# Reshaping a minibinder for an Alkalimonas adhesin

The target is an adhesin from Alkalimonas, or possibly one domain of it: MKRLLFITLLLTFSVTHTALADEKQLELDIDASALTLLALEVGVGQIQIDTANTDRIQLKVTVRGEKRWWFFSHKVGDVELKQQWRDDRLHLSIPKDNTKQHWQLTLPAELAVKVELGVGQFYANRIHSSYDVDVGVGQISSSLNAEQFQRIELSAGVGNVNLHNAPSSFKSERHLVGGSLEWSGPGSTVFKANVGVGDISLTHKD

The starting minibinder is: MSAKELLLFYVREQAERYSPENAREVFRKARQYLRRRIERDPENAEEYEEMLRALDELEGEIEEERRRR

The predicted pose of the binder on its target:
């Protein structure tokens, strides 16, 4: 049910963008067996991550130009996926102004991930490795088995942080207009999520 | 929903939950995060600047609505 809700939300979002915007799809399928960290940088858009028993990173990005009232839509035919390899780390971005980007990834379950998203939504289910997610404005929604984690840290500058179905041993604080939540467990990985303005929803699943 | 619409949705929803003083804190933090995005993602600076202007307009709207009540 929750996985179908993610798919439904994605389809709804696509319908709202049927206006006269140009779009381009980019794909990447690479061997990640030597990688320890994948870093993603997205200005505006949506990131959806699924994990699998694989040694490959599979990525599909739909890039749309933002429509302007007195211009034709921005052209996105020249956008390019930028790959920066530094030792055992890979950084991915699409450096193009005035674009909205929908990133869909399938990643190795053990690969650590760092995400910077300016405005939009971040989705990741069945997380098994360390994640560090920073969204400026928007939503972070994820699921994991908390017992596989040493530490879970959620923080919202303005908005709500929620940990659903969690074991009872967590700390939460309400700040003036925001909040934070900490949980410590028996595992070995760390989940860290921060949103400047918006909501964080994390669900514990056995 | 566009990125600007998403920003305004979240900020309005939060600001309306609070007193005028705490609502100003909502706008201050939202601007702080957008300015940080400009530093970290200068290639999209124009978009973030547009969002900052939209926040100014929204704050004015909410303050005016509160005066009418």
């Amino acid at each position: 049910m929750k996985r179908l809700l993610f798919i439904t939300l994605l389809l709804t979002f696509s319908v709202t963008h049927t206006a006269l915007a140009d779009e381009k799809q980019l794909e990447l399928d690479i061997d990640a067996s030597a990688l320890t960290l994948l870093a993603l940088e997205v200005g505006v858009g949506q990131i959806q991550i699924d994990t699998a028993n694989t040694d490959r990173i599979q990525l599909k990005v739909t890039v749309r130009g933002e429509k302007r009232w007195w211009f034709f839509s921005h052209k996105v035919g020249d956008v390019e996926l930028k790959q920066q390899w530094r030792d055992d780390r890979l950084h991915l971005s699409i450096p193009k102004d005035n674009t909205k980007q929908h990133w869909q990834l399938t990643l190795p379950a053990e690969l650590a991930v760092k995400v910077e998203l300016g405005v939009g939504q971040f989705y990741a289910n069945r997380i098994h490795s360390s994640y560090d997610v920073d969204v400026g404005v928007g939503q972070i929604s994820s699921s994991l088995n908390a017992e596989q984690f040493q530490r879970i840290e959620l923080s919202a500058g303005v908005g709500n942080v929620n940990l659903h179905n969690a074991p009872s041993s967590f700390k939460s604080e309400r700040h003036l207009v925001g909040g934070s939540l900490e949980w410590s467990g028996p595992g070995s990985t760390v989940f860290k999520a921060n949103v400047g303005v918006g909501d964080i929803s994390l669900t514990h699943k056995d | 929903m566009s990125a600007k619409e998403l920003l305004l949705f979240y900020v309005r929803e939060q600001a309306e939950r609070y007193s005028p003083e705490n609502a100003r804190e909502v706008f201050r933090k939202a601007r702080q995060y957008l300015r940080r995005r400009i530093e970290r993602d200068p290639e999209n600076a124009e978009e973030y600047e547009e969002m900052l202007r939209a926040l100014d307009e929204l704050e004015g709207e909410i303050e005016e609505e509160r005066r009418r009540r």

All structures and binding effects described here are computed predictions, not measurements.

## 1. Is the variant with leucine in place of both Tyr10 and Glu47 an improvement over the starting design?

Yes, a large predicted improvement. In the binder's first helix, Leu10 rests against the target's Gly138, as the tyrosine did. In its third helix, Glu47 sat near the target's negatively charged Glu66, whereas Leu47 just grazes the target's Val44. Relief of charge repulsion may contribute, though the replacements' effects cannot be separated. Both carry forward.

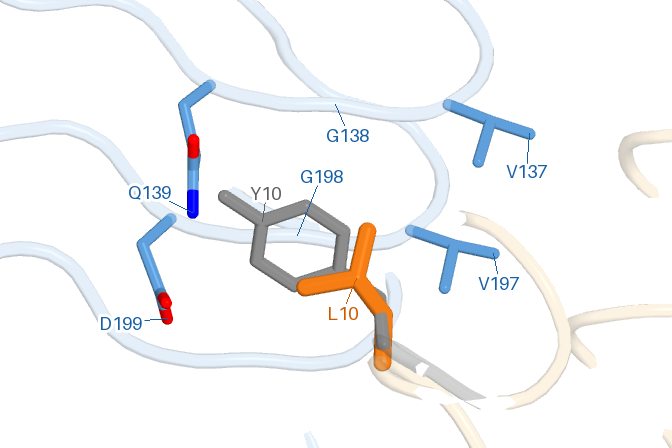
Leucine (orange) in place of Tyr10 (gray), with target residues in blue, including Val137, Gly138 and Val197. Here and below, any dashes link polar atoms that lie close in one sampled model; the text goes by what most predictions agree on, which may be fewer bonds.

## 2. Is the variant with methionine in place of Arg37 predicted to bind more strongly?

Yes, it is predicted to bind more strongly than the best design so far. From the binder's second helix, arginine lay against the target's Gly118. Methionine keeps that contact and also reaches the target's Gly136 and Val137. Glycines leave the backbone exposed, and a flexible, nonpolar side chain probably suits that surface better than a charged one. Met37 stays.

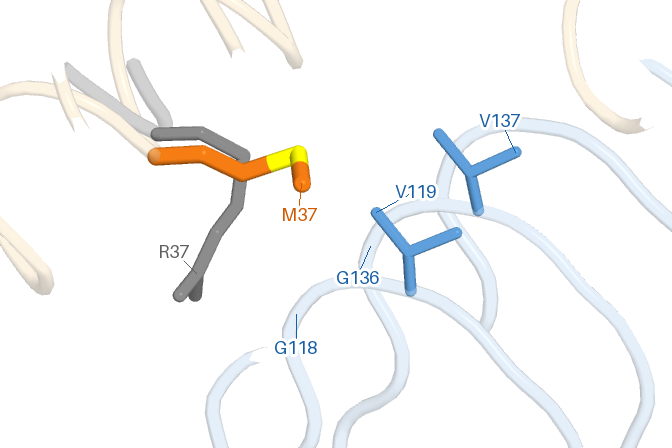
Methionine in place of Arg37, with the target's Gly118, Val119, Gly136 and Val137.

## 3. Does methionine in place of Leu7 make this a better binder?

No, it is predicted to make a far worse one, so Leu7 stays. Either side chain reaches from the first helix to the target's Val137, and the binder's Asn44 even gains a hydrogen bond to the target backbone at Asn98. The contacts don't explain the loss.

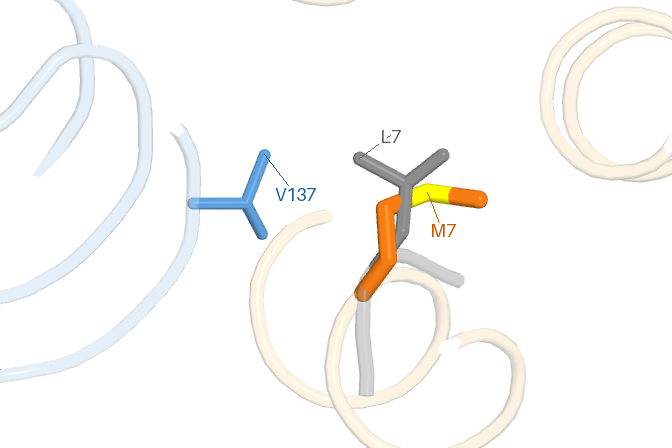
Methionine in place of Leu7, with the target's Val137.

## 4. Does threonine in place of Gln14 help or hurt?

It hurts predicted binding. Glutamine, in the first helix, spans the target's Val158 and Gly159, while the shorter threonine reaches only Val158. The binder's Val26 also loses touch with that valine, although its Leu10 gains contacts. Reach seems to matter here, and Gln14 is kept.

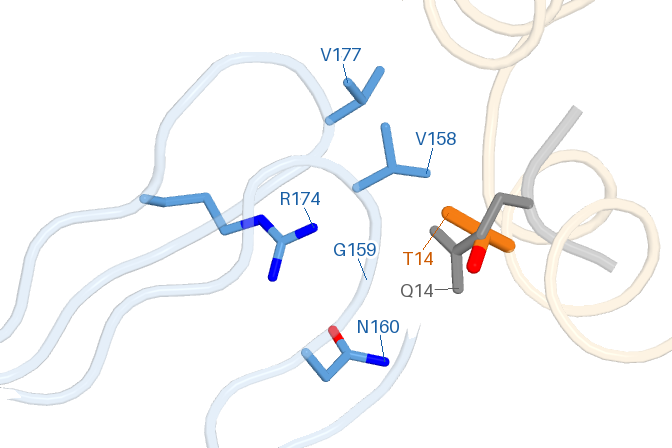
Threonine in place of Gln14, with target residues including Val158 and Gly159.

## 5. True or false: relative to the best design so far, lysine in place of Leu47 would favor binding?

False; it is expected to disfavor binding strongly. Leucine only brushes the target's Val44 and Arg68, while lysine forms a salt bridge with its Glu66. However, the binder's Glu50 loses its bridge to the target's Arg68, and the binder's Met37 loses contact with the target's Val137. The new pairing may cost more than it brings, and Leu47 remains.

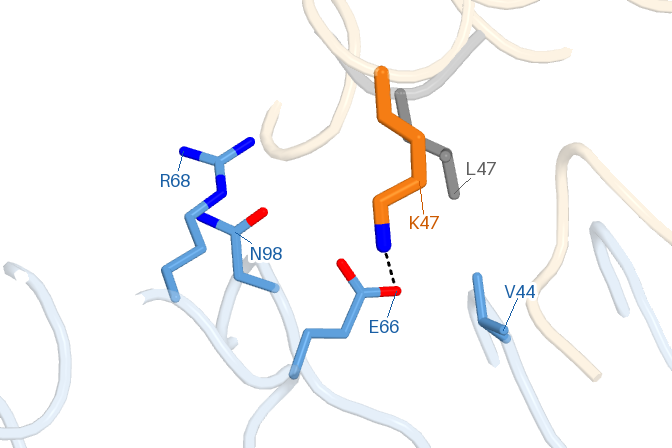
Lysine in place of Leu47, with the target's Val44, Glu66, Arg68 and Asn98.

## 6. Is the variant with threonine in place of Gln14 and alanine in place of Val26 an improvement?

No, it's a large predicted step backward, and neither is kept. Threonine again misses the target's Gly159. Val26, in the binder's second helix, touched the target's Val158 and Val177, but alanine reaches only Val177. The setback exceeds that of threonine alone, suggesting that valine's nonpolar bulk is useful.

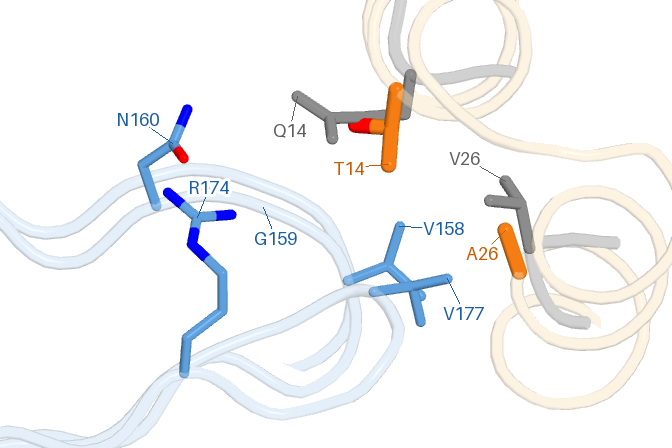
Threonine in place of Gln14 and alanine in place of Val26, with target residues including Val158, Gly159 and Val177.

## 7. Is the variant with serine in place of Ala3 and glycine in place of Asn22 predicted to bind more strongly?

No, its computed binding is much weaker, and both are dropped. Early in the first helix, serine trades alanine's contact with the target's Val119 for a hydrogen bond to the target's Glu66. In the second helix, glycine gives up asparagine's contact with the target's Leu176 and only skims nearby Val177. The binder's Glu50 also loses its salt bridge. Either replacement could be responsible.

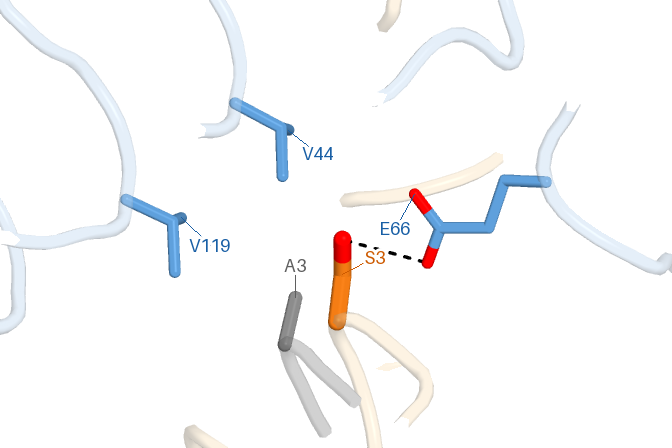
Serine in place of Ala3, with the target's Val44, Glu66 and Val119.

## 8. Do alanine in place of Val26 and lysine in place of Leu47 make this a better binder?

No, the prediction is a far worse one, so neither stays. This time alanine keeps the target's Val158 but loses its Val177. Lysine again pairs with the target's Glu66, with the same losses at the binder's Met37 and Glu50. Lysine alone was already very costly, so alanine's share is unclear.

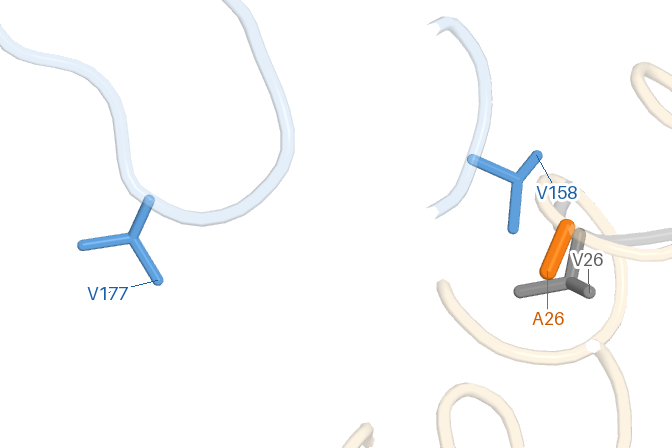
Alanine in place of Val26, with the target's Val158 and Val177.

## 9. Do serine in place of Ala3 and alanine in place of Val26 help or hurt?

Together they hurt predicted binding badly, and are discarded. Serine sits only loosely against the target's Val44, Glu66 and Val119, while the binder's Ala26 falls short of the target's Val158. Thinner nonpolar contact at both sites is a plausible cause.

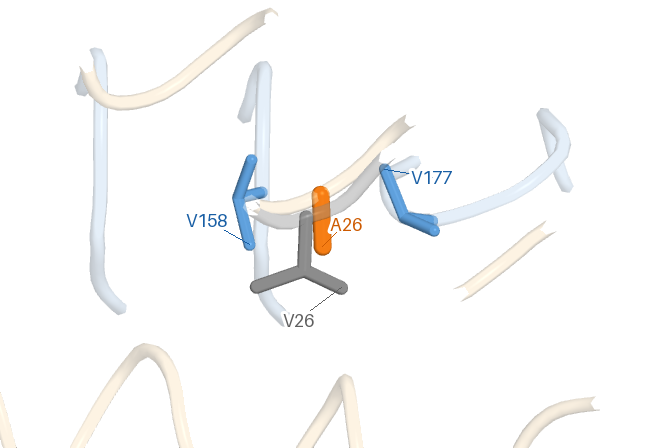
Alanine in place of Val26, with the target's Val158 and Val177.

## 10. True or false: relative to the best design so far, lysine in place of Arg40 would favor binding?

False; modelled binding is about the same. Either side chain forms a salt bridge from the second helix to the target's Asp134, so the positive charge probably matters more than its carrier. Arg40 is retained.

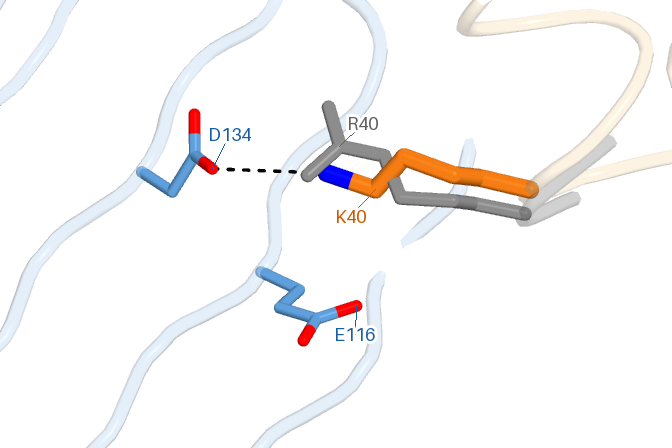
Lysine in place of Arg40, with the target's Glu116 and Asp134.

## 11. Is the variant with only serine in place of Ala3 an improvement over the best design so far?

No, it's a predicted step backward, so Ala3 stays. Close contact with the target's Val119 again loosens, perhaps because a hydroxyl suits that nonpolar neighbor poorly. The loss is smaller than in variants 7 and 9, suggesting that the accompanying replacements added harm there.

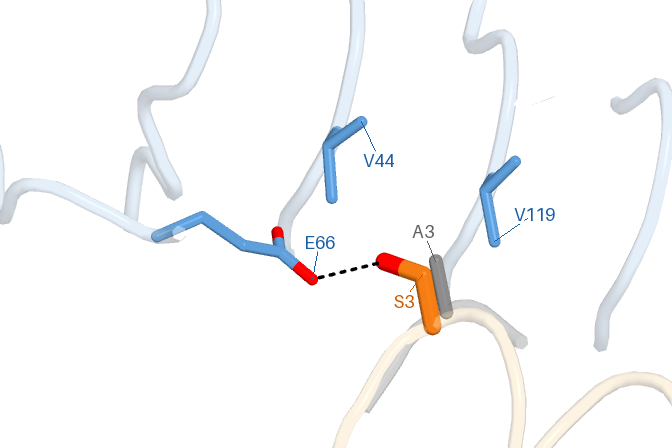
Serine in place of Ala3, with the target's Val44, Glu66 and Val119.

## 12. Is the variant with lysine in place of Tyr33 predicted to bind more strongly?

Yes, its predicted binding is stronger. The tyrosine, in the second helix, lay over the target's Gly157 and Gly196. Lysine runs along the target's Gly136 and Gly196 and forms a salt bridge with its Asp134. The long carbon chain appears to preserve packing while delivering a complementary charge. Lys33 carries forward.

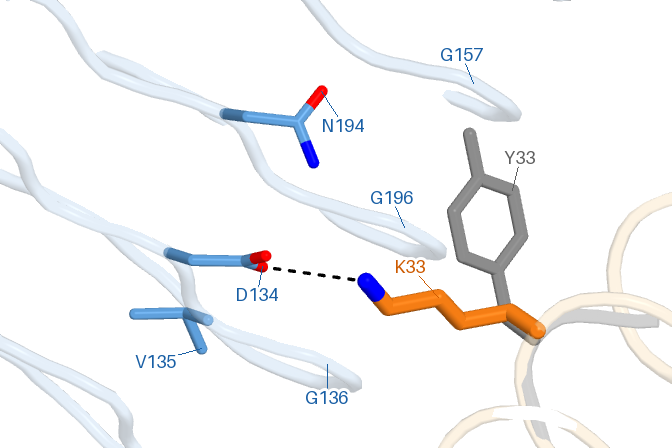
Lysine in place of Tyr33, with target residues including Asp134, Gly136, Gly157 and Gly196.

## 13. Do asparagine in place of Tyr18 and glycine in place of Asn22 make this a better binder?

Yes, they are predicted to, and both are kept. Tyr18, in a binder loop, made a hydrogen bond to the target's Arg174 and leaned on its Val177, while the binder's Asn22 met the target's Leu176. Both new residues only graze the target's Leu176 and Val177, and the binder's Lys29 gains contact with the target's Gly157.

With more contact lost than gained, the benefit is hard to explain. Gly22 also featured in the poorly performing variant 7, so its effect may depend on its surroundings.

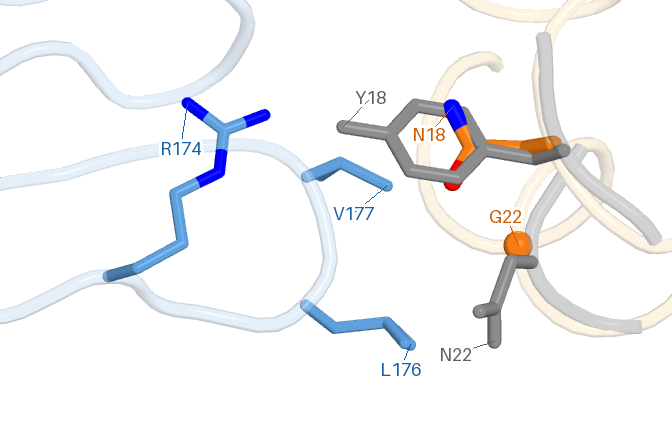
Asparagine in place of Tyr18 and glycine in place of Asn22, with the target's Arg174, Leu176 and Val177.

## 14. Do threonine in place of Leu10 and serine in place of Glu43 help or hurt?

They hurt modelled binding greatly, and neither is adopted. Threonine touches the target's Val197, as leucine does in the best design so far. In a binder loop, serine gives up glutamate's contact with the target's Pro95 and hardly reaches its Asp97. The binder's Glu50 loses its salt bridge too. Threonine's poorer fit in helices could contribute, but neither replacement is tested alone.

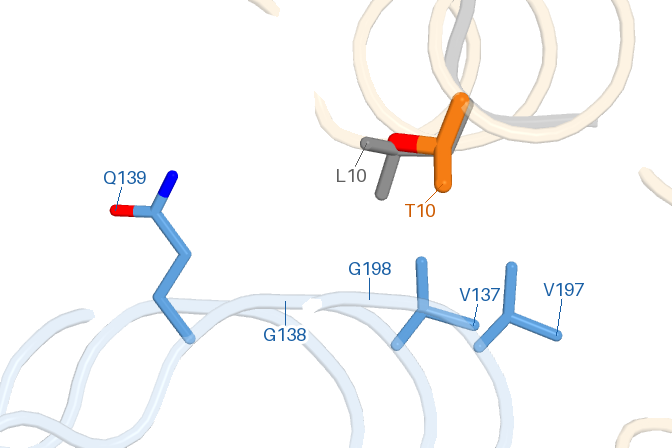
Threonine in place of Leu10, with target residues including Gly138 and Val197.

## 15. True or false: relative to the best design so far, alanine in place of Glu43 would favor binding?

False; predicted binding is essentially unaffected, and Glu43 stays. Alanine makes only glancing contact with the target's Pro95, Lys96 and Asp97, so close packing there seems dispensable. The binder's Arg40 gains a salt bridge to the target's Glu116, possibly offsetting the one lost by the binder's Glu50.

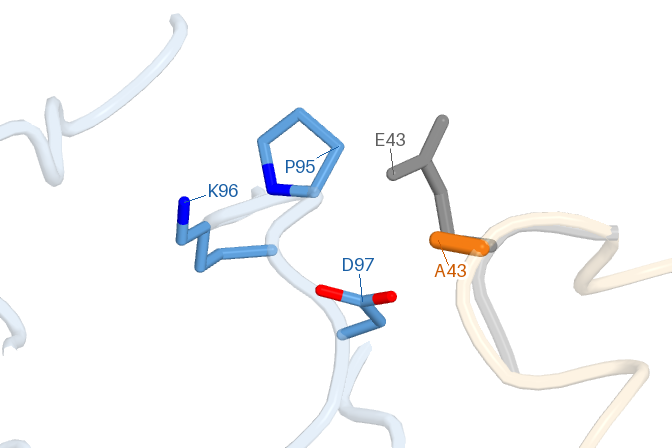
Alanine in place of Glu43, with the target's Pro95, Lys96 and Asp97.

## 16. Is the variant with phenylalanine in place of both Leu6 and Gly22 an improvement?

No, it's a large computed step backward, and both are dropped. Light contacts become closer ones: the binder's Phe6, in the first helix, settles on the target's Gly138, and the binder's Phe22 covers the target's Leu176 and Val177. Despite other gains, the binder's Leu10 loses the target's Val197. The rings may disturb how the helices sit, though neither can be singled out.

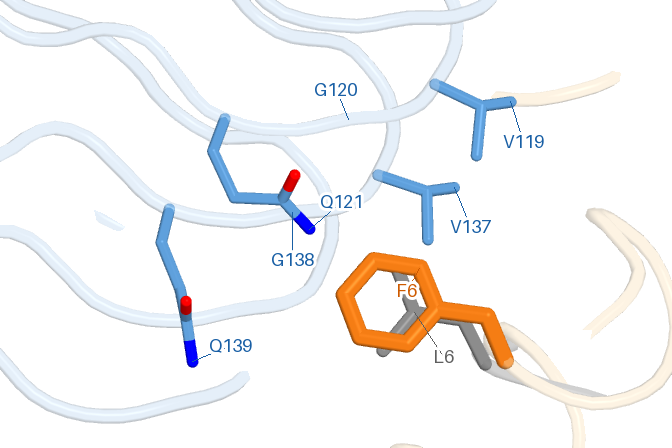
Phenylalanine in place of Leu6, with target residues including Val119, Val137 and Gly138.

## What this target wants from a binder

The best design overall is variant 13, which carries Leu10, Asn18, Gly22, Lys33, Met37 and Leu47. It is predicted to bind far better than the start, with a confidently modelled interface.

Its sequence is: MSAKELLLFLVREQAERNSPEGAREVFRKARQKLRRMIERDPENAELYEEMLRALDELEGEIEEERRRR

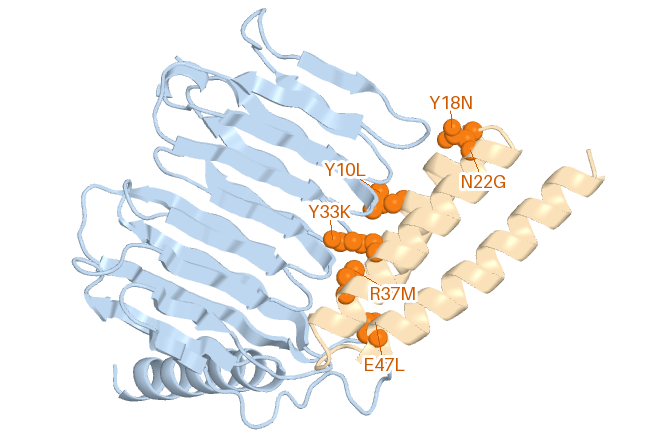
The final complex, with the target pale blue, the binder pale orange and side chains that differ from the start as orange spheres.

The predictions favor modest nonpolar side chains against the target's glycine- and valine-rich surface: the binder's Ala3, Leu7, Leu10, Val26 and Met37. They also favor glutamine's reach at binder position 14, positive charges at 33 and 40 facing the target's Asp134, and uncharged leucine at 47. Asn18 and Gly22 are supported only as a pair, while position 43 tolerates alanine. The binder's Glu25, Lys29, Glu50 and Met51 also form part of the interface but are never varied.

The predictions argue against serine at binder position 3, methionine at 7, shorter side chains at 14 and 26, lysine at 47, and paired phenylalanines at 6 and 22. A new salt bridge or a larger contact patch is best judged alongside whatever it displaces.